# Substitutions in a minibinder against a Pseudomonas pentapeptide repeat protein

The target was a pentapeptide repeat-containing protein from Pseudomonas.

Target sequence: MITLYFETGEAVQYSCDSFVGLNFNGASLHRAIFQGLDVSNANFANANLRNAIFDFAILSGSCMSNAALMNATLTCAKMEGVDLSGAIAVGAVFAGANLSMSNLKNVDVRGACFKGANLCGANFLVEQIEESDLSGAQYDSETVWPNGFKPALHGAIKI

Starting binder sequence: LKEKVKNFLERQIGFINRVIKYVKKSKLSGEEKKKLIKKLRYYRKKFKKLLKELEKAKTEKEAKEIKKKGLEIDEKLQKVV

Predicted complex (target, then binder):
């Protein structure tokens, strides 16, 4: 039995031994607290993750496609290979997150913060890239950018 | 508890700051920008006031009440953005 806590003080109990590989497809997870938890290979597709806290969480290999991530924080989260395609990440914080090899195709990144994030090998074909913060974000020759975008002019660092 | 409530309030302020920044760069009309930014500044002020109240809070009950007020303000903010 594991318990998920919410900033409201509410809690939900799951009849399993870990969050790893759990299916949260379409789940109502508004303000859920995943801080520091191992949620690798979990399915968050279509989930409501508005205001959720993933700071320092392990999300490697998880699916977050079409998730609502407005004002979610994922500071320093390990997000290698995460599928974020089509998510709504308005105002979300990915500062210092490891997003290497992740898929961010069609993510709405207005007001999102990627300061110091690792974007090496990521598909960064996001929507509204000019309205995000890429200061200090790291990328490589495998990172895919929107046509005509010059990441170095926006403070990103090629490694 | 008090540190967790502080972090919650600071996250909402940070969110509002990031939204204001992108609204200023958006394709919205000047009047739409002004109206939206005014609403966002109103909510930011309310969160900053709660942060000051938290600094003076001496009990867990006081911190919980401040968190409850912050959650109520955030619910209204969600409808604006």
């Amino acid at each position: 039995m594991i318990t998920l806590y919410f900033e409201t003080g509410e809690a939900v109990q799951y009849s399993c031994d870990s969050f790893v590989g759990l299916n949260f497809n379409g789940a109502s997870l508004h303000r859920a607290i995943f801080q520091g938890l191992d949620v690798s290979n979990a399915n968050f597709a279509n989930a409501n993750l508005r205001n959720a806290i993933f700071d320092f969480a392990i999300l490697s290999g998880s699916c977050m496609s079409n998730a609502a991530l407005m004002n979610a924080t994922l500071t320093c989260a390990k997000m290698e290979g995460v599928d974020l395609s089509g998510a709504i990440a308005v105002g979300a914080v990915f500062a210092g997150a490891n997003l290497s090899m992740s898929n961010l195709k069609n993510v709405d990144v207005r007001g999102a913060c990627f300061k110091g994030a690792n974007l090496c090998g990521a598909n960064f074909l996001v929507e509204q890239i000019e309205e995000s913060d890429l200061s200090g974000a790291q990328y490589d020759s495998e990172t895919v950018w929107p046509n005509g975008f010059k990441p170095a002019l926006h403070g990103a660092i090629k490694i | 508890l008090k540190e967790k409530v502080k972090n919650f309030l600071e996250r909402q302020i940070g969110f509002i700051n990031r939204v204001i920044k992108y609204v200023k760069k958006s394709k919205l009309s000047g009047e739409e920008k002004k109206k939206l930014i005014k609403k966002l500044r109103y909510y930011r002020k309310k969160f900053k006031k709660l942060l000051k109240e938290l600094e003076k809070a001496k009990t867990e009950k006081e911190a919980k009440e401040i968190k409850k007020k912050g959650l109520e303000i955030d619910e209204k903010l969600q409808k604006v953005v």

All structures and binding outcomes described here were computed by a predictive model, and none was measured.

## Glu75→Asp

The binder substitution Glu75→Asp improved predicted binding over the starting design. This residue, in the binder's third helix, formed a salt bridge with target Arg31 both before and after the change. Aspartate carries the same charge on a shorter side chain and may have held the pairing with less loss of flexibility, although the contacts alone did not explain the gain. The mutant became the best design so far.

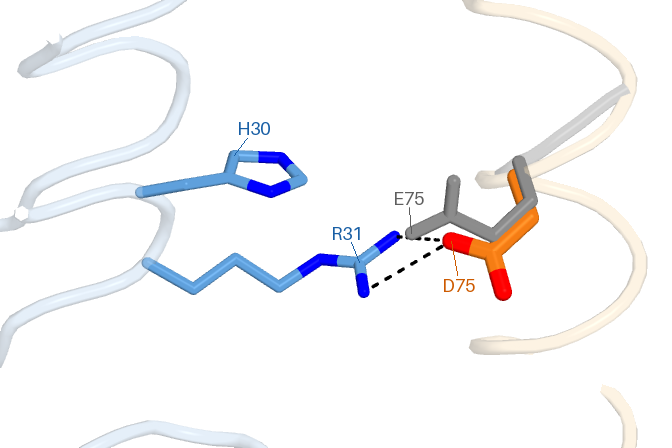
Glu75→Asp beside target His30 and Arg31, with the old side chain in gray, the new one in orange and target residues in blue. Each close-up shows one of several predicted models, with close polar atoms joined by dashes; some don't hold up in repeat predictions, and the text doesn't count them.

## Ala63→Ile

With Ala63→Ile, predicted binding was essentially unchanged. Neither side chain at this third-helix position made lasting contact with the target, so the added hydrophobic bulk presumably had nothing to act on. The substitution was not kept.

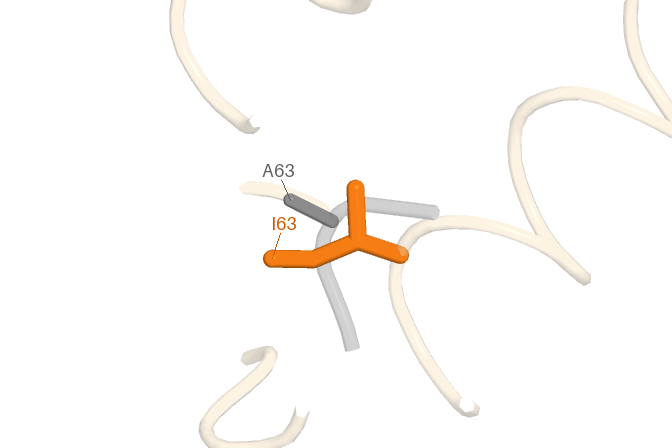
Ala63→Ile, with no target residue near enough to be drawn.

## Lys4→Met and Tyr22→Met

Combining Lys4→Met and Tyr22→Met, both in the first helix, reduced predicted binding. Position 4 had no consistent contact with the target in either form. Tyr22 had rested against target Val90, Arg110 and Glu131, whereas methionine reached only Arg110. The loss of the broad ring was the likelier cause, though the substitutions were not separated. Both were dropped.

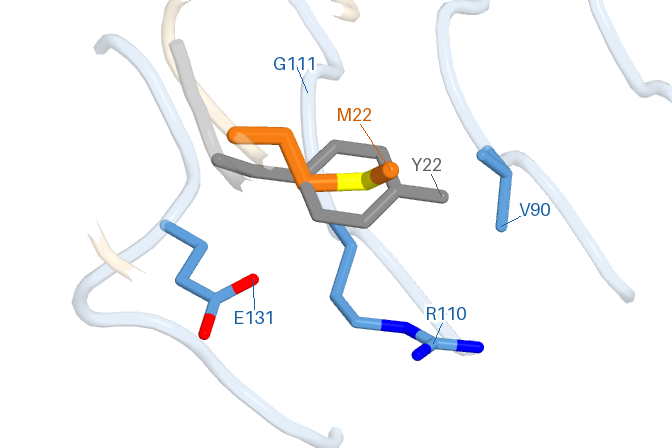
Tyr22→Met among target Val90, Arg110, Gly111 and Glu131.

## Phe8→Trp, Arg11→Lys and Lys67→Tyr

Predicted binding fell sharply in the mutant carrying Phe8→Trp, Arg11→Lys and Lys67→Tyr, and the model could not place it reliably on the target. All three original residues had converged on target Glu7. From the first helix, Phe8 grazed it, and Arg11 formed a salt bridge with it while lying against target Ile53. From the third helix, Lys67 hydrogen-bonded to its backbone.

Lysine preserves arginine's charge but lacks its flat guanidinium group, and the new aromatic side chains may have crowded the site. No single substitution could be blamed, and none was retained.

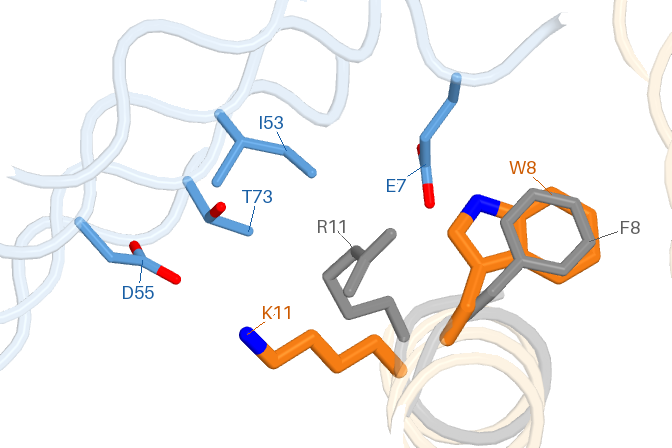
Arg11→Lys and Phe8→Trp, overlaid on the earlier design's pose, near target Glu7, Ile53, Asp55 and Thr73.

## Lys67→Arg and Leu71→Phe

The third-helix pair Lys67→Arg and Leu71→Phe improved predicted binding. Arg67 preserved the hydrogen bond to the backbone of target Glu7. Binder Leu71 had leaned only on target Arg31, but phenylalanine extended over target Glu7 and Thr8 as well. Elsewhere, binder Arg18 gained a hydrogen bond to target Asn71, and binder Asp74 gained one to target Asn51.

An aromatic ring can cover the nonpolar portions of polar side chains, and this wider coverage may have seated the binder more snugly. The credit belonged to the pair, which joined Asp75 in the best design so far.

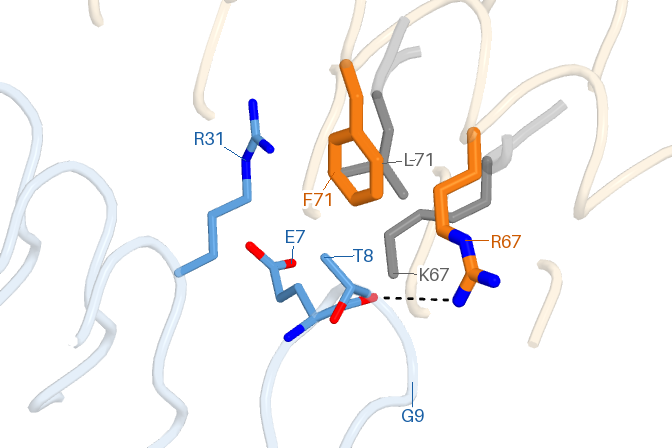
Leu71→Phe and Lys67→Arg beside target Glu7, Thr8, Gly9 and Arg31.

## Gln78→Glu

Gln78→Glu left predicted binding about where it had been. Near the end of the third helix, glutamine had only brushed target His30, Arg50 and Asn51, whereas glutamate lay against Arg50 and formed a salt bridge with it. The new ion pair brought no evident benefit, perhaps because charged groups give up favorable interactions with water when they pair. Gln78 was retained.

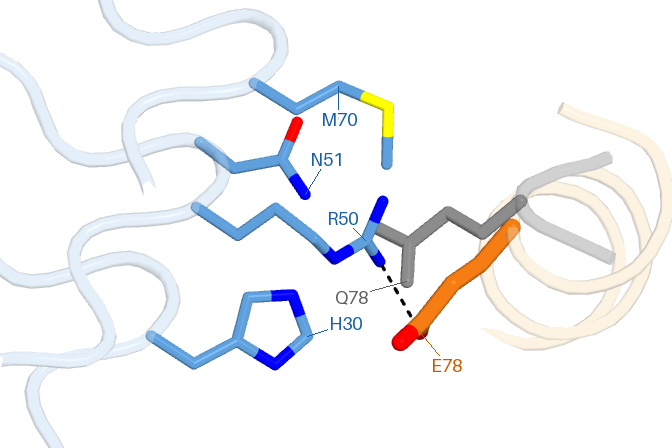
Gln78→Glu near target His30, Arg50, Asn51 and Met70.

## Arg18→Tyr, Asp74→Glu and Asp75→Lys

Together, Arg18→Tyr, Asp74→Glu and Asp75→Lys greatly reduced predicted binding and left the binder's position uncertain. In the first helix, Arg18 had hydrogen-bonded to target Asn71 and the backbone of target Gly91. In the third, Asp74 and Asp75 had both paired with target Arg31, and Asp74 had also bonded to target Asn51.

The mutant removed a versatile hydrogen-bond donor, lengthened one acid and replaced the other with a positive charge. Any of these could have contributed, and all were discarded.

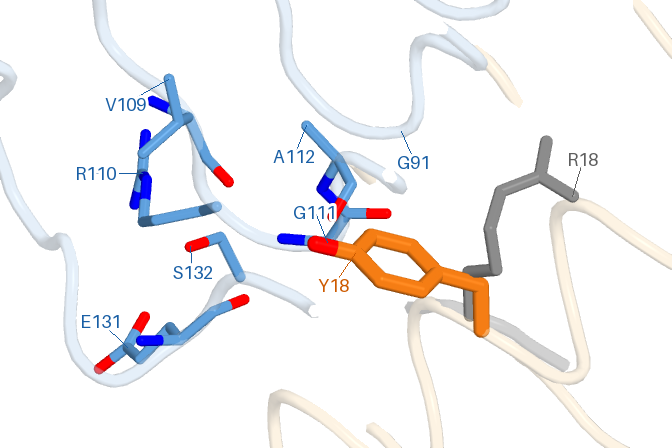
Arg18→Tyr, superimposed on the earlier pose, with target Gly91, Val109 through Ala112, Glu131 and Ser132.

## Asp74→Tyr

On its own, Asp74→Tyr caused a large reduction in predicted binding, and no dependable bound arrangement emerged. The small carboxylate had served both target Arg31, through a salt bridge, and target Asn51, through a hydrogen bond. Tyrosine is neutral and much larger, so lost charge, crowding or both probably accounted for the result. Asp74 stayed.

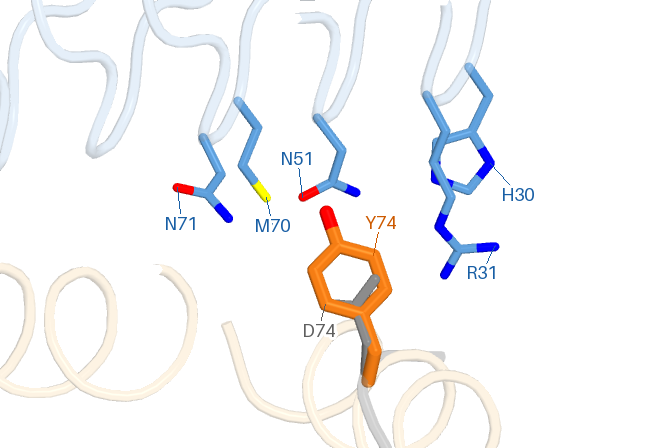
Asp74→Tyr, overlaid on the earlier pose, among target His30, Arg31, Asn51, Met70 and Asn71.

## Arg11→Ile, Tyr22→Phe and Ser26→Thr

For the mutant with Arg11→Ile, Tyr22→Phe and Ser26→Thr, predicted binding was much reduced and the modelled complex was unreliable. Isoleucine could not reproduce the salt bridge from binder Arg11 to target Glu7. Phenylalanine removed the hydroxyl of Tyr22, which had lain against target Arg110, Gly111 and Glu131. Ser26, in the loop after the first helix, had made only glancing contact with target Glu131.

The loss of arginine was the most drastic chemical change, but its effect was not isolated, and the value of the tyrosine hydroxyl remained unknown. The mutant was set aside.

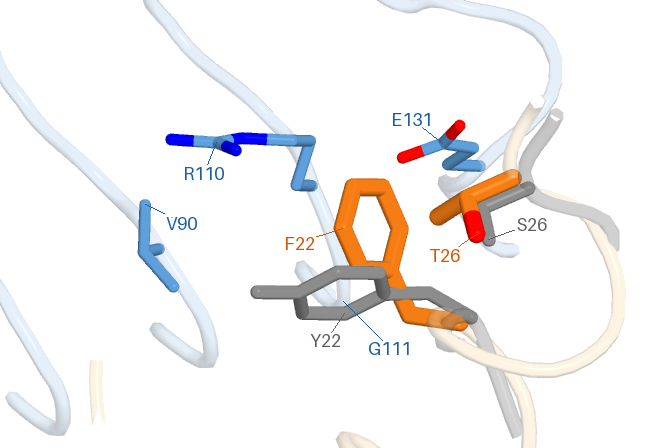
Tyr22→Phe and Ser26→Thr, placed on the earlier pose, near target Val90, Arg110, Gly111 and Glu131.

## Phe15→Leu and Phe71→Ile

Predicted binding dropped steeply with Phe15→Leu and Phe71→Ile, and the binder no longer had a well-defined placement. Phe15, in the first helix, had covered target Met70, Asn71 and Gly91, while binder Phe71 had covered target Glu7, Thr8 and Arg31. Both replacements were hydrophobic, which suggested that size and flat shape mattered at one or both sites. The phenylalanines were kept.

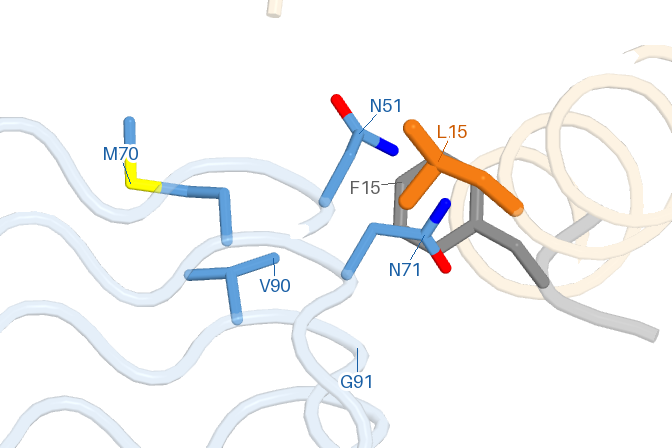
Phe15→Leu beside target Asn51, Met70, Asn71, Val90 and Gly91.

## Tyr22→Leu

The single substitution Tyr22→Leu strongly reduced predicted binding. Leucine still touched target Arg110 and Glu131 but lost the contact with target Gly111. Because glycine has no side chain, it leaves a stretch of backbone open to a flat ring, and the shorter, branched leucine apparently fitted this surface poorly. It was not adopted.

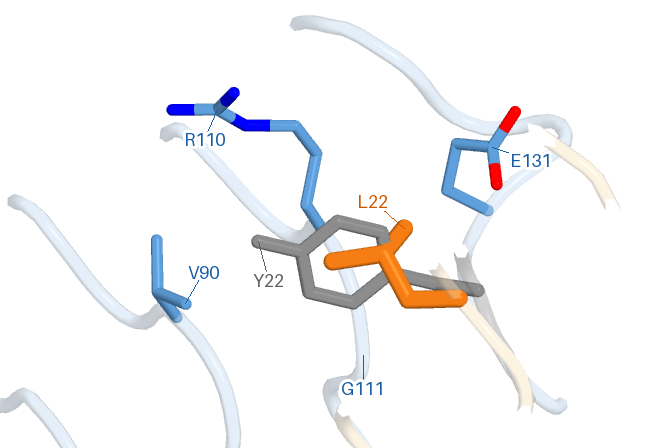
Tyr22→Leu facing target Val90, Arg110, Gly111 and Glu131.

## Tyr22→Arg

Under Tyr22→Arg, predicted binding was far weaker than in the best design so far. Arginine maintained the contacts with target Arg110, Gly111 and Glu131 and added a salt bridge to Glu131, but it also brought a positive charge close to Arg110. Repulsion may have offset the new attraction. Since neutral leucine had also fared badly, the common factor was more plausibly the loss of tyrosine's rigid ring and its hydroxyl. Tyr22 remained.

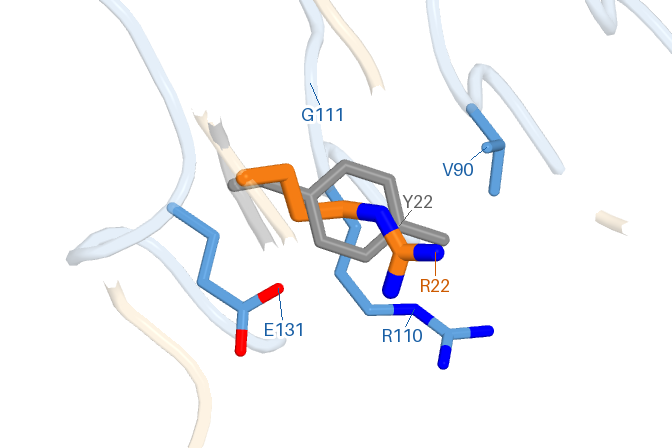
Tyr22→Arg with target Val90, Arg110, Gly111 and Glu131.

## Arg11→Asp and Asp75→Pro

Pairing Arg11→Asp with Asp75→Pro reduced predicted binding severely and yielded no trustworthy complex. Aspartate put a negative charge where arginine had paired with target Glu7 and rested on target Ile53. Proline removed a salt bridge to target Arg31 and, lacking a backbone amide hydrogen, probably disturbed the third helix. Either change might have sufficed, and neither was carried forward.

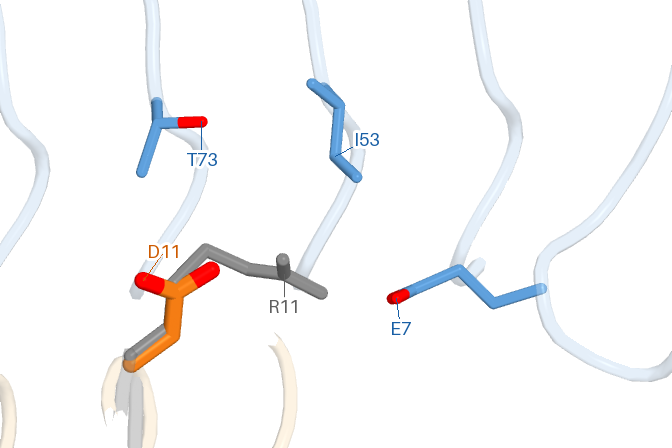
Arg11→Asp, superimposed on the earlier pose, near target Glu7, Ile53 and Thr73.

## Arg18→Tyr

Made alone, Arg18→Tyr greatly reduced predicted binding, and the model found no convincing placement. Arginine's guanidinium group can donate hydrogen bonds in several directions, which suited target Asn71 and the backbone of target Gly91. Tyrosine's hydroxyl presumably could not serve both. This substitution might therefore have been enough to explain the earlier triple mutant that contained it, whose changes at positions 74 and 75 remained unresolved. Arg18 was preserved.

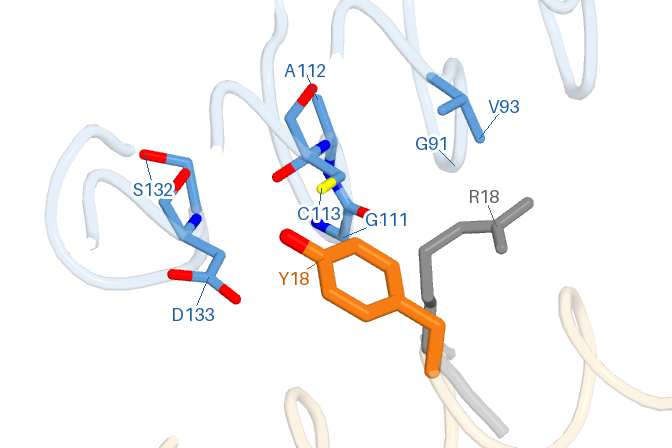
Arg18→Tyr, overlaid on the earlier pose, with target Gly91, Val93, Gly111 through Cys113, Ser132 and Asp133.

## Tyr22→Asn, Lys25→Met and Val81→Ile

A large fall in predicted binding followed Tyr22→Asn, Lys25→Met and Val81→Ile. Asparagine kept the contacts with target Arg110, Gly111 and Glu131 and added a hydrogen bond to Glu131. Methionine lost the faint contacts of Lys25, in the first helix, with target Glu130 and Ser132. At the binder's C terminus, isoleucine skimmed target Met70 and Val90 just as valine had.

These modest differences did not explain so large an effect, although the result agreed with the other replacements of Tyr22. None of the substitutions was kept.

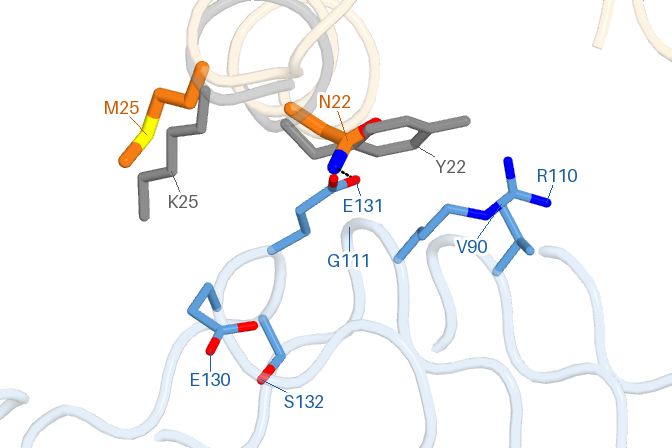
Tyr22→Asn and Lys25→Met near target Val90, Arg110, Gly111, Glu130, Glu131 and Ser132.

## Phe15→Thr, Lys25→Gln and Val81→Tyr

The combination of Phe15→Thr, Lys25→Gln and Val81→Tyr left predicted binding much reduced, with no secure position on the target. Lys25 and Val81 had touched the target only lightly, whereas Phe15 had lain across target Met70, Asn71 and Gly91. Threonine is too small to cover that patch and a poorer helix former, making it the leading suspect, though the other changes could not be excluded. The mutant was discarded.

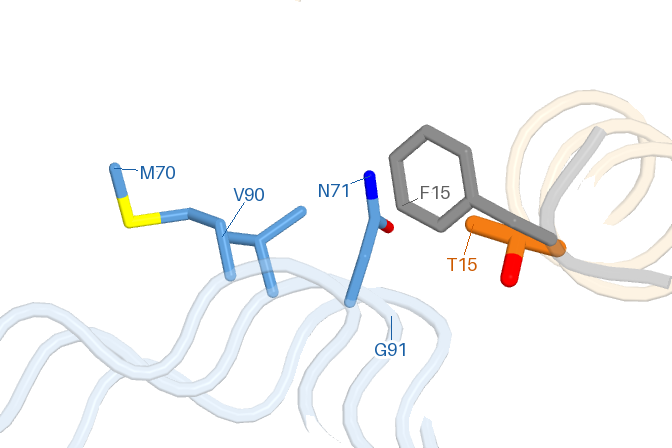
Phe15→Thr beside target Met70, Asn71, Val90 and Gly91.

## Lys4→Met, Leu36→Lys and Gln78→Lys

With Lys4→Met, Leu36→Lys and Gln78→Lys, predicted binding improved. Lys4 had grazed target Glu7, and methionine grazed target Ile33 as well. Position 36, in the second helix, made no persistent contact before or after. Lys78 settled against target Arg50 despite their like charges, and binder Asp74 and Asp75 each gained a salt bridge to that arginine.

One reading was that lysine helped steer target Arg50 toward the aspartates, but the gain could not be assigned to any one substitution. All three were carried forward.

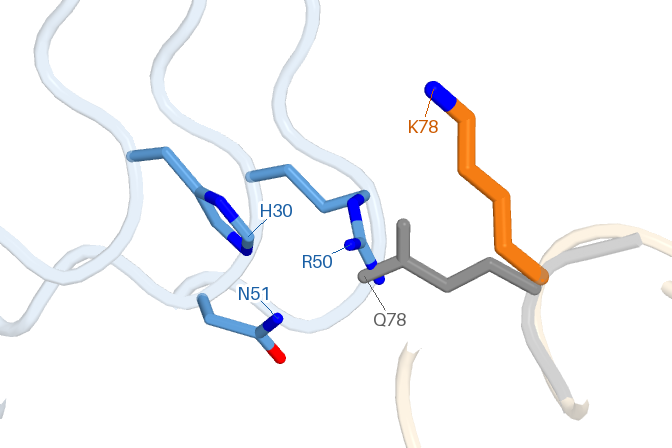
Gln78→Lys near target His30, Arg50 and Asn51.

## The resulting design

This last mutant was the best overall. It carried Lys4→Met, Leu36→Lys, Lys67→Arg, Leu71→Phe, Glu75→Asp and Gln78→Lys. Its interface was modelled with confidence, and its predicted binding was greatly improved over that of the starting design.

Final binder sequence: LKEMVKNFLERQIGFINRVIKYVKKSKLSGEEKKKKIKKLRYYRKKFKKLLKELEKAKTEKEAKEIRKKGFEIDDKLKKVV

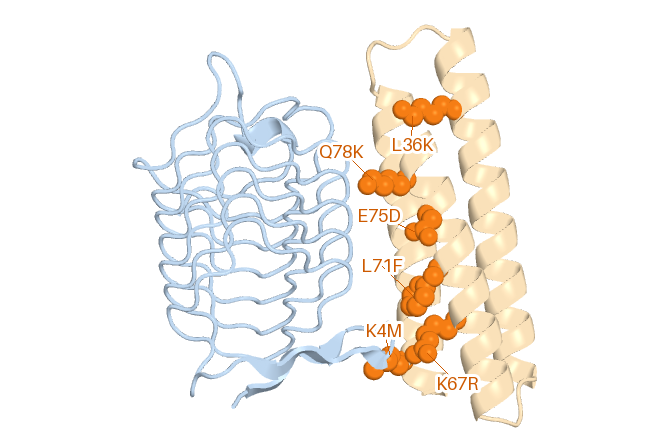
The final complex, with the target in pale blue, the binder in pale orange and side chains that differ from the start as orange spheres.

## What the predictions favored

The favored binder met the target's loops with its first and third helices. In the first, the predictions favored arginine at position 11, paired with target Glu7, and at position 18, hydrogen-bonded to target Asn71 and the Gly91 backbone. Gln12 also bonded to target Asn71, though it was never varied. Flat aromatic side chains were preferred at Phe15, over target Met70, Asn71 and Gly91, and at Tyr22, over target Val90, Arg110, Gly111 and Glu131. The support for Arg18 and Tyr22 came from single substitutions, while that for Arg11 and Phe15 came only from combined ones.

In the third helix, the predictions favored Arg67 and Phe71 together at target Glu7 and Thr8, and short acidic side chains at positions 74 and 75 facing target Arg31 and Arg50. Position 78 was more permissive: glutamate made little difference, and lysine appeared in the best design.

The changes to avoid, by these predictions, were trading the interface rings for smaller or more flexible side chains, putting tyrosine at position 18 or 74, and probably reversing the charges that faced target Glu7 and Arg31. An added salt bridge or hydrogen bond did not by itself ensure better predicted binding, and at position 22 neither appeared to make up for the loss of tyrosine.